Client: Which surface of the target does this antibody Fv cover?

Consultant: The target is an addiction module toxin of the HicA family, from Enterobacterales. The Fv covers helices and loops near its C-terminus, along with a loop from the middle of the chain. The structures and binding outcomes discussed here are all computed predictions, not measurements.

Client: Here are the sequences.

Target: MFLKKLTPLKYDEVIRGLKKMGFEIKPKTGTSHEQWVLKNSKGKWVVTVDKHHAPFSRDLIKSMAKQAGLKDRHFHALCRGDATLEDIGFQIIS

Starting Fv: VH: EVQLVQSGAEVKKPGSSVKVSCKASGYTITKHNIHWVRQAPGQGLEWIGEILTFFGEANYNQKFKDRATLTVDKSTSTAYMELSSLRSEDTAVYYCARRTAKSTVRFLFHIWGQGTLVTVSS VL: DIQMTQSPSSVSASVGDRVTITCKASQGIYNNLAWYQQKPGKSPKLLIYAAGNLQSGVPSRFSDSGSGTDFTLTISSLQPEDFATYFCQQYNSLPVTFGGGTKVEIK

Predicted complex (target, then binder):
Amino acid sequence: MFLKKLTPLKYDEVIRGLKKMGFEIKPKTGTSHEQWVLKNSKGKWVVTVDKHHAPFSRDLIKSMAKQAGLKDRHFHALCRGDATLEDIGFQIIS
Amino acid sequence: EVQLVQSGAEVKKPGSSVKVSCKASGYTITKHNIHWVRQAPGQGLEWIGEILTFFGEANYNQKFKDRATLTVDKSTSTAYMELSSLRSEDTAVYYCARRTAKSTVRFLFHIWGQGTLVTVSS
Amino acid sequence: DIQMTQSPSSVSASVGDRVTITCKASQGIYNNLAWYQQKPGKSPKLLIYAAGNLQSGVPSRFSDSGSGTDFTLTISSLQPEDFATYFCQQYNSLPVTFGGGTKVEIK
Repeated sequence: MFLKKLTPLKYDEVIRGLKKMGFEIKPKTGTSHEQWVLKNSKGKWVVTVDKHHAPFSRDLIKSMAKQAGLKDRHFHALCRGDATLEDIGFQIIS
Repeated sequence: EVQLVQSGAEVKKPGSSVKVSCKASGYTITKHNIHWVRQAPGQGLEWIGEILTFFGEANYNQKFKDRATLTVDKSTSTAYMELSSLRSEDTAVYYCARRTAKSTVRFLFHIWGQGTLVTVSS
Repeated sequence: DIQMTQSPSSVSASVGDRVTITCKASQGIYNNLAWYQQKPGKSPKLLIYAAGNLQSGVPSRFSDSGSGTDFTLTISSLQPEDFATYFCQQYNSLPVTFGGGTKVEIK
């Protein structure tokens, strides 16, 4: 398996990845940043997404991946559609 | 037909290493992760770890992290488990396993290799 | 690690008997429990998981129940092919862990 560069991600790609994981947008934010929330029996994760910074560069991808609880390469591949939830070892928890 | 076919039985001395192979057929090996589980004689099962076959990255049971190495070779459709610094208590049947494509539960083992007996004796 | 304690370790039964096997988790695992059957010299076979999710080809005489810490596998009418060892497995937390097994033998 070859290492891939963290090429920029479009806003829609990030949102697609977050939705696949089960994140939902928080409806009442008072800021320009979107807050995407995943909460289950294992914990709570909040990913901050600022649409105005898309396409997201490497540092922003790494920040969002950390907030999502994923390795950078896993988050990036999931968002691009290159990898599935199984590929990254992600278990949906209700 | 999806199959996992493992390498043959091995007899090893304490302090040595063993590398067990698990050849996948009937699907593309990077589409499903491979788990490794062992069973000591007359005992229950113990999860060693998994290889994320798409990435070639492994997750380990902490008990084995310092001695186990899980790898995958896409070109031969084969996963490997290497266990180093063998002790007599490592005598067990070693299995590779994966889940079915229909399941959303990562740690349910629907498809198993036939097992590889590794005997560690002086 | 979550310890899985199975009981009994063995049961002697006749064809047609109802057999009940229990599995107790050292902490709550919701319903994240599976049951496997293993015959001598063979790989384990997944039977059922999460209360009523029977695997394809597994007879309906197999059922499971429980949540939290106490779980049960029931064989409603034992058949000759059911003489085997049965294991529970939790998949709630890593590492996934297995019970020590219950051997179902011919009486």

I mark antibody residues HC for the heavy chain or LC for the light chain, and unmarked residues belong to the target. Numbering is sequential along each chain, not by an antibody scheme. The baseline is the best design so far, initially this Fv. How does HC p.Glu57Gln fare?

Consultant: It ranks worse, so the baseline stays. HC Glu57, in CDR-H2, forms salt bridges with Lys71 and Arg73 and a hydrogen bond to His74. Glutamine keeps the hydrogen bond but loses the bridges, and HC Phe55 no longer rests against Arg73. Since the side chains are similar in size, the negative charge is probably what suits this basic patch.

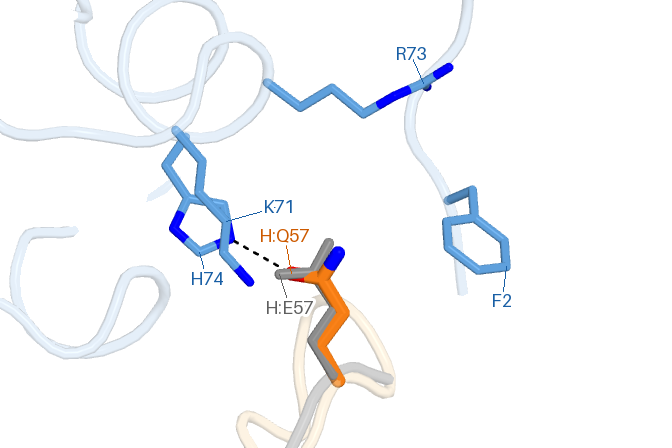
HC p.Glu57Gln, with the old side chain in gray, the new one in orange, and target Phe2, Lys71, Arg73 and His74 in blue. Only one of the repeated predictions is pictured each time, with dashes for its possible hydrogen bonds; the text counts only contacts that most of the models share.

Client: What about HC p.Lys31Tyr, in CDR-H1?

Consultant: This mutant also ranks worse. Lysine and tyrosine both only graze Glu86 and Asp87, so direct contacts do not explain it. A positive charge near those acidic residues may help at a distance.

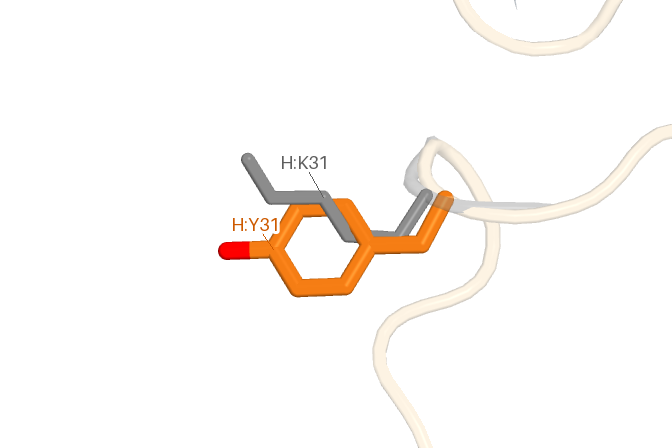
HC p.Lys31Tyr, with no target residue near enough to draw.

Client: What happens with HC p.Phe54Gly, in CDR-H2?

Consultant: The ranking gets worse. The ring lies against Ala83 and Asp87, whereas glycine only brushes Met1 and Phe2. Nearby, HC Leu52 gains contact with Ile88, HC Phe55 exchanges Ala83 for Phe2, and HC His32 lets go of Glu86. Removing the ring probably costs surface contact and loosens the loop.

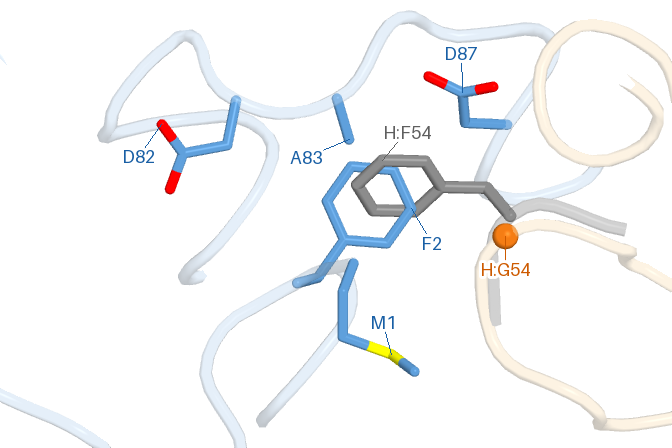
HC p.Phe54Gly with target Met1, Phe2, Asp82, Ala83 and Asp87.

Client: And next door, HC p.Phe55Trp?

Consultant: That ranks far worse. HC Phe55 nestles among the helical residues Arg73, His74, Ala77, Ala83, Asp87 and Ile88. The mutant has no reliably predicted placement, so its contacts cannot be described. The larger ring may be too bulky for this site.

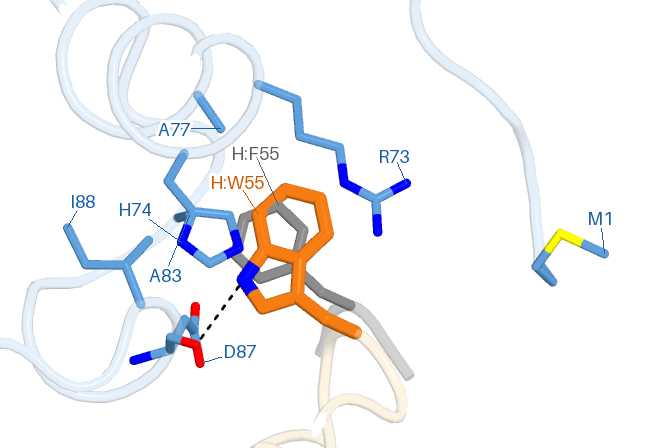
HC p.Phe55Trp with target residues including Arg73, His74, Ala77 and Ile88.

Client: How does HC p.Phe55Val compare?

Consultant: It ranks worse than the baseline. Valine gives up the phenylalanine's helical partners and lies against Met1 and Phe2 instead. HC Leu52 picks up Ile88 and Gly89, while HC His32 loses Glu86. Being hydrophobic seems insufficient here, as a short, branched side chain probably cannot fill the space the ring occupies.

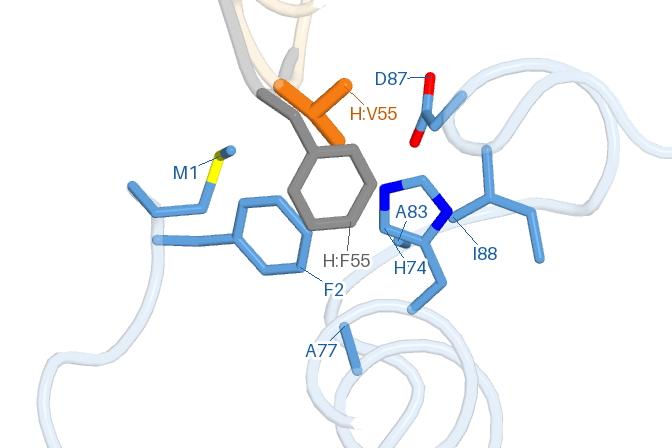
HC p.Phe55Val with target residues including Met1, Phe2, His74 and Ile88.

Client: What does HC p.Thr100Leu do in CDR-H3?

Consultant: It ranks better and becomes the baseline. Neither threonine nor leucine makes lasting contact with the target. Elsewhere, HC Leu52 settles against Ile88, while packing is lost between HC His32 and Glu86 and between LC Tyr30 and Ser41. These shifts offer no clear explanation, though leucine might support the loop's shape from within the antibody.

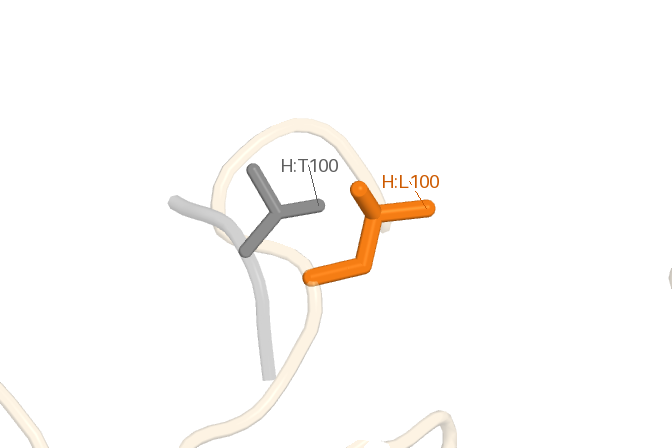
HC p.Thr100Leu, with no target residue close enough to show.

Client: On that baseline, what comes of HC p.Phe55Trp?

Consultant: Again it ranks far worse. This time tryptophan can be placed: it keeps Arg73, His74, Ala77 and Ile88 as partners and hydrogen-bonds to the Asp87 backbone, but loses the packing against Ala83 and Asp87. HC Phe54 also loses Ala83, and HC Arg106 stops leaning on Gln91. The new bond apparently cannot make up for a poorer fit.

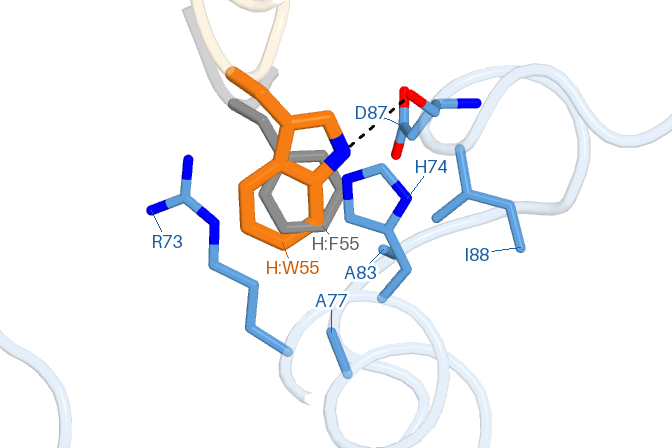
HC p.Phe55Trp with target Arg73, His74, Ala77, Ala83, Asp87 and Ile88.

Client: How about LC p.Tyr30Trp, in CDR-L1?

Consultant: It ranks about level and is not kept. Either ring only skims Ser41, so the extra aromatic surface seems to find nothing more to engage.

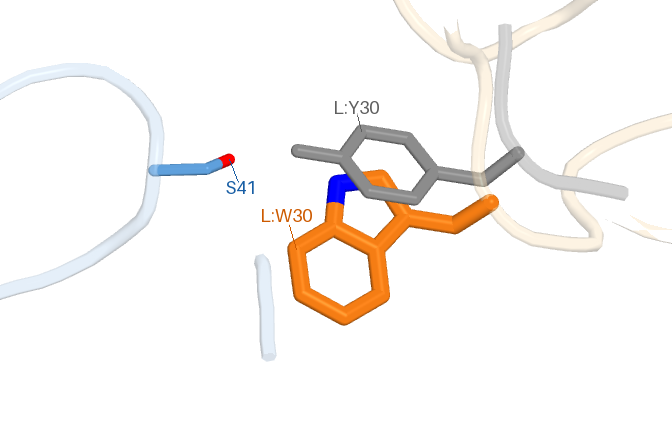
LC p.Tyr30Trp beside target Ser41.

Client: Where does HC p.Phe107Ile, in CDR-H3, land?

Consultant: About even with the baseline, which stands. Phenylalanine has no persistent target contact, while isoleucine sits against Gln91. Packing also appears between HC His32 and Glu86, HC Phe54 and Asp82, and LC Tyr30 and Ser41. However, HC Thr104 loses its backbone hydrogen bond to Gln91, and HC Arg106 loses its hold on Gly89. The gains and losses plausibly cancel.

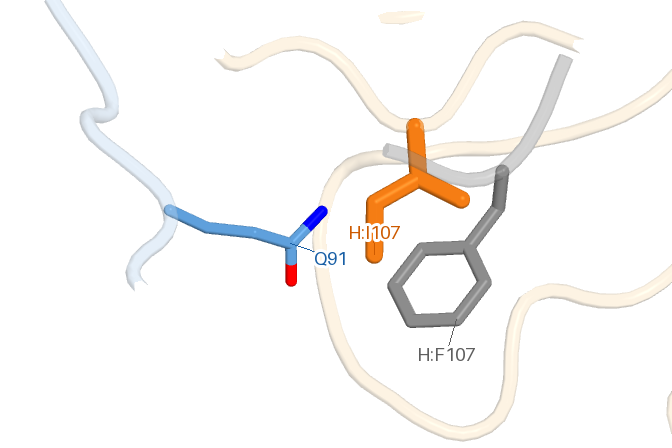
HC p.Phe107Ile beside target Gln91.

Client: And HC p.Arg106Tyr, in the same loop?

Consultant: The ranking hardly moves, so arginine stays. It hydrogen-bonds to the Gly89 backbone and lies along Gly89, Phe90 and Gln91. Tyrosine lies against Leu85, Glu86 and Phe90, keeping the bond from its own backbone to Gln91. HC Asn33 gains packing with Glu86 and HC Phe107 with Gln91, while LC Ser93 loses its hydrogen bond to Lys42. Another large side chain can apparently do comparable work through different contacts.

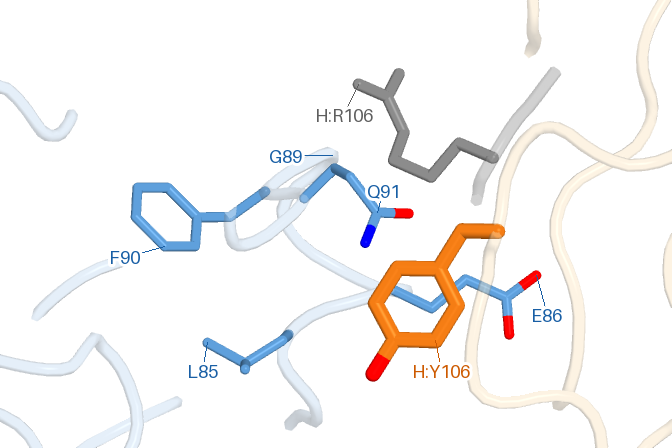
HC p.Arg106Tyr with target Leu85, Glu86, Gly89, Phe90 and Gln91.

Client: What is the result for LC p.Asn92Trp, in CDR-L3?

Consultant: This mutant ranks better, and the change joins HC p.Thr100Leu in the baseline. Asparagine was only just reaching Lys42. Tryptophan presses against Lys42 and Ile93, and its backbone hydrogen-bonds to Lys42. LC Ser93 gives up its bond to that lysine, and HC Lys74 meets Met1. The broad ring probably suits the nonpolar surface offered by isoleucine and the lysine's hydrocarbon stem.

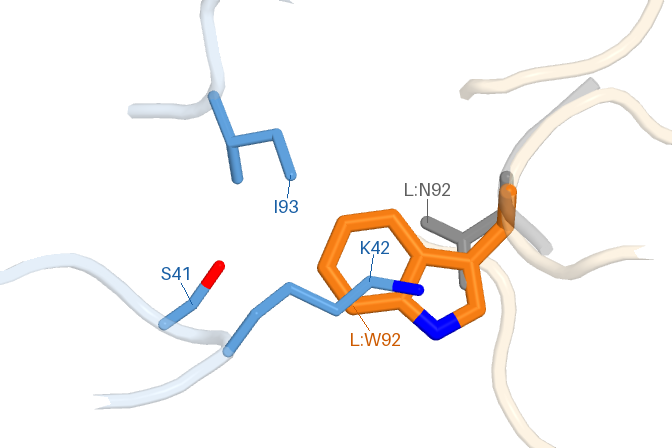
LC p.Asn92Trp with target Ser41, Lys42 and Ile93.

Client: How does HC p.Asn33Lys, in CDR-H1, turn out?

Consultant: Far worse in the ranking. HC Asn33 has reciprocal hydrogen bonds with Glu86, from its backbone to that residue and from its side chain to that residue's backbone. With lysine, the predicted arrangement is too uncertain to read. A positive charge might look attractive beside glutamate, but this close pairing probably needs a short, polar side chain.

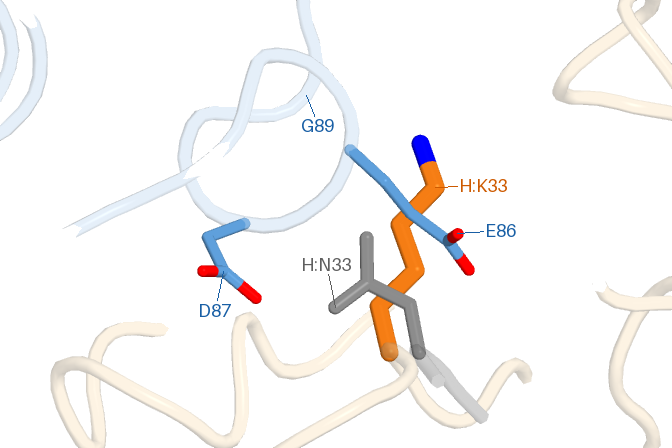
HC p.Asn33Lys with target Glu86, Asp87 and Gly89.

Client: And its neighbour, HC p.His32Tyr?

Consultant: That ranks better and is carried into the baseline. Histidine hydrogen-bonds to Glu86, whereas tyrosine makes only glancing contact with it. LC Trp92 gains packing with Ser41, and HC Lys74 leaves Met1. The local contacts do not explain the improvement, but they suggest that this hydrogen bond is dispensable.

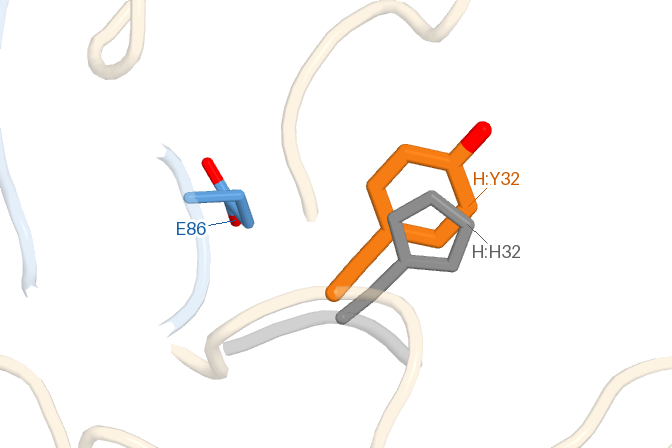
HC p.His32Tyr beside target Glu86.

Client: What does HC p.Glu57Tyr give?

Consultant: A mutant that ranks far worse. The salt bridges to Lys71 and Arg73 and the hydrogen bond to His74 all disappear, leaving tyrosine faintly touching Leu3, Arg73 and His74. HC Leu52 loses Ile88, and HC Phe55 loses Arg73. Together with the glutamine result, this suggests the patch favors a negative charge and accommodates a bulky neutral ring poorly.

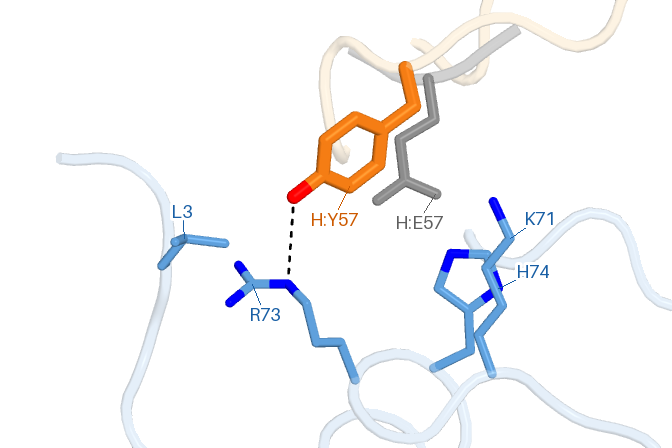
HC p.Glu57Tyr with target Leu3, Lys71, Arg73 and His74.

Client: How about HC p.Arg106Ser?

Consultant: It too ranks far worse. Serine keeps the backbone bond to Gln91 and adds a hydrogen bond to Glu86, but arginine's bond to Gly89 and its packing along Gly89 and Gln91 are gone. HC Leu52 also parts from Ile88. Since tyrosine is tolerated here, the loss of size and reach probably matters more than the loss of charge.

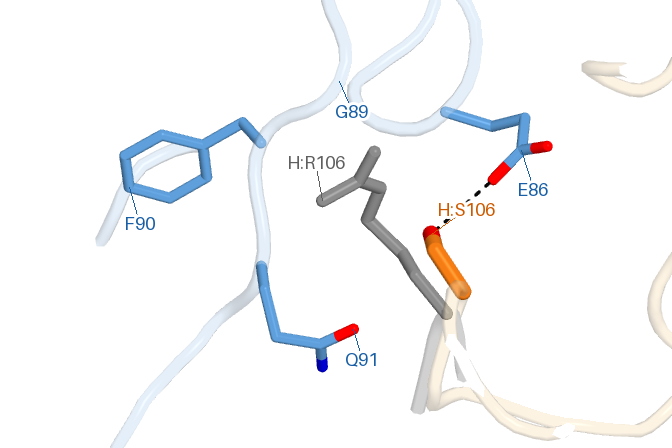
HC p.Arg106Ser with target Glu86, Gly89, Phe90 and Gln91.

Client: What happens with HC p.Arg99Lys, in CDR-H3?

Consultant: It ranks about the same, and the baseline keeps arginine. Both side chains lie against Glu86, but only arginine forms a salt bridge. In the mutant, HC Asn33 gains a hydrogen bond to Glu86, and HC Phe55 loses Arg73. The new bond and the retained positive charge may offset the missing bridge.

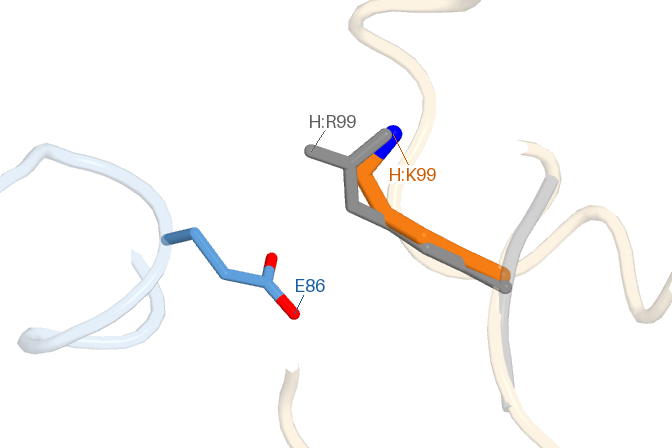
HC p.Arg99Lys beside target Glu86.

Client: And HC p.Val105Asn, further along that loop?

Consultant: The ranking is essentially unchanged, so valine stays. It grazes Gln91, while asparagine sits more closely against it. HC Phe54 and HC Phe55 gain contact with Phe2, and HC Phe55 loses Arg73. These exchanges seem to bring no net benefit.

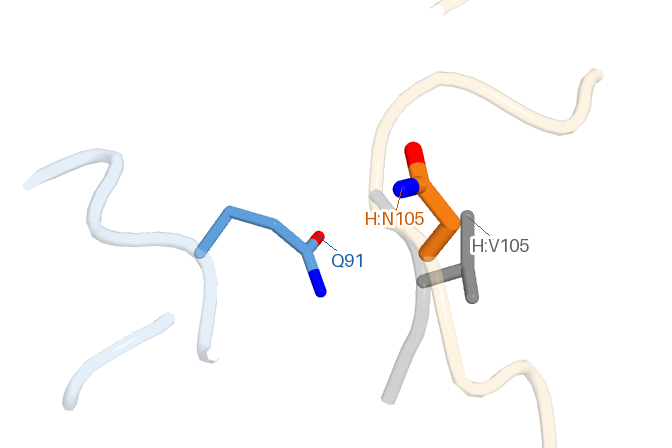
HC p.Val105Asn beside target Gln91.

Client: Which design ranks best overall?

Consultant: The one carrying HC p.His32Tyr/p.Thr100Leu and LC p.Asn92Trp. It ranks far better than the starting Fv, and its interface is predicted with confidence.

Its sequence is: VH: EVQLVQSGAEVKKPGSSVKVSCKASGYTITKYNIHWVRQAPGQGLEWIGEILTFFGEANYNQKFKDRATLTVDKSTSTAYMELSSLRSEDTAVYYCARRLAKSTVRFLFHIWGQGTLVTVSS VL: DIQMTQSPSSVSASVGDRVTITCKASQGIYNNLAWYQQKPGKSPKLLIYAAGNLQSGVPSRFSDSGSGTDFTLTISSLQPEDFATYFCQQYWSLPVTFGGGTKVEIK

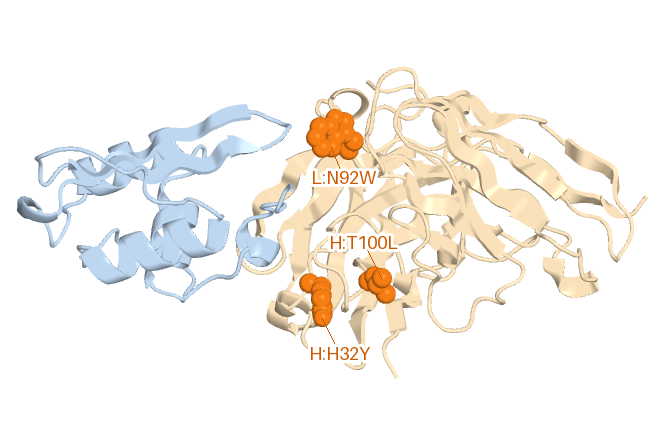
The whole final complex, with the target in pale blue, the binder in pale orange, and side chains that differ from the start as orange spheres.

Client: So what does this target want from a binder?

Consultant: On the helical surface, the predictions favor phenylalanines at HC 54 and HC 55, with an acidic HC Glu57 facing Lys71, Arg73 and His74. Around Glu86, they favor the short, hydrogen-bonding HC Asn33 and accept either arginine or lysine at HC 99. By the loop from Gly89 to Gln91, they prefer a large side chain at HC 106, arginine or tyrosine. On the light chain, they favor the broad ring of LC Trp92 against Ser41, Lys42 and Ile93. HC Tyr32, HC Leu100 and the original HC Lys31 are also preferred, although they have little or no direct contact.

To preserve predicted binding, avoid enlarging or shrinking the ring at HC 55, removing it at HC 54, neutralizing HC 57, or placing lysine at HC 33 or serine at HC 106. An added hydrogen bond is no guarantee of a better ranking, as the predictions seem to favor keeping the fit and charge pairing around it intact.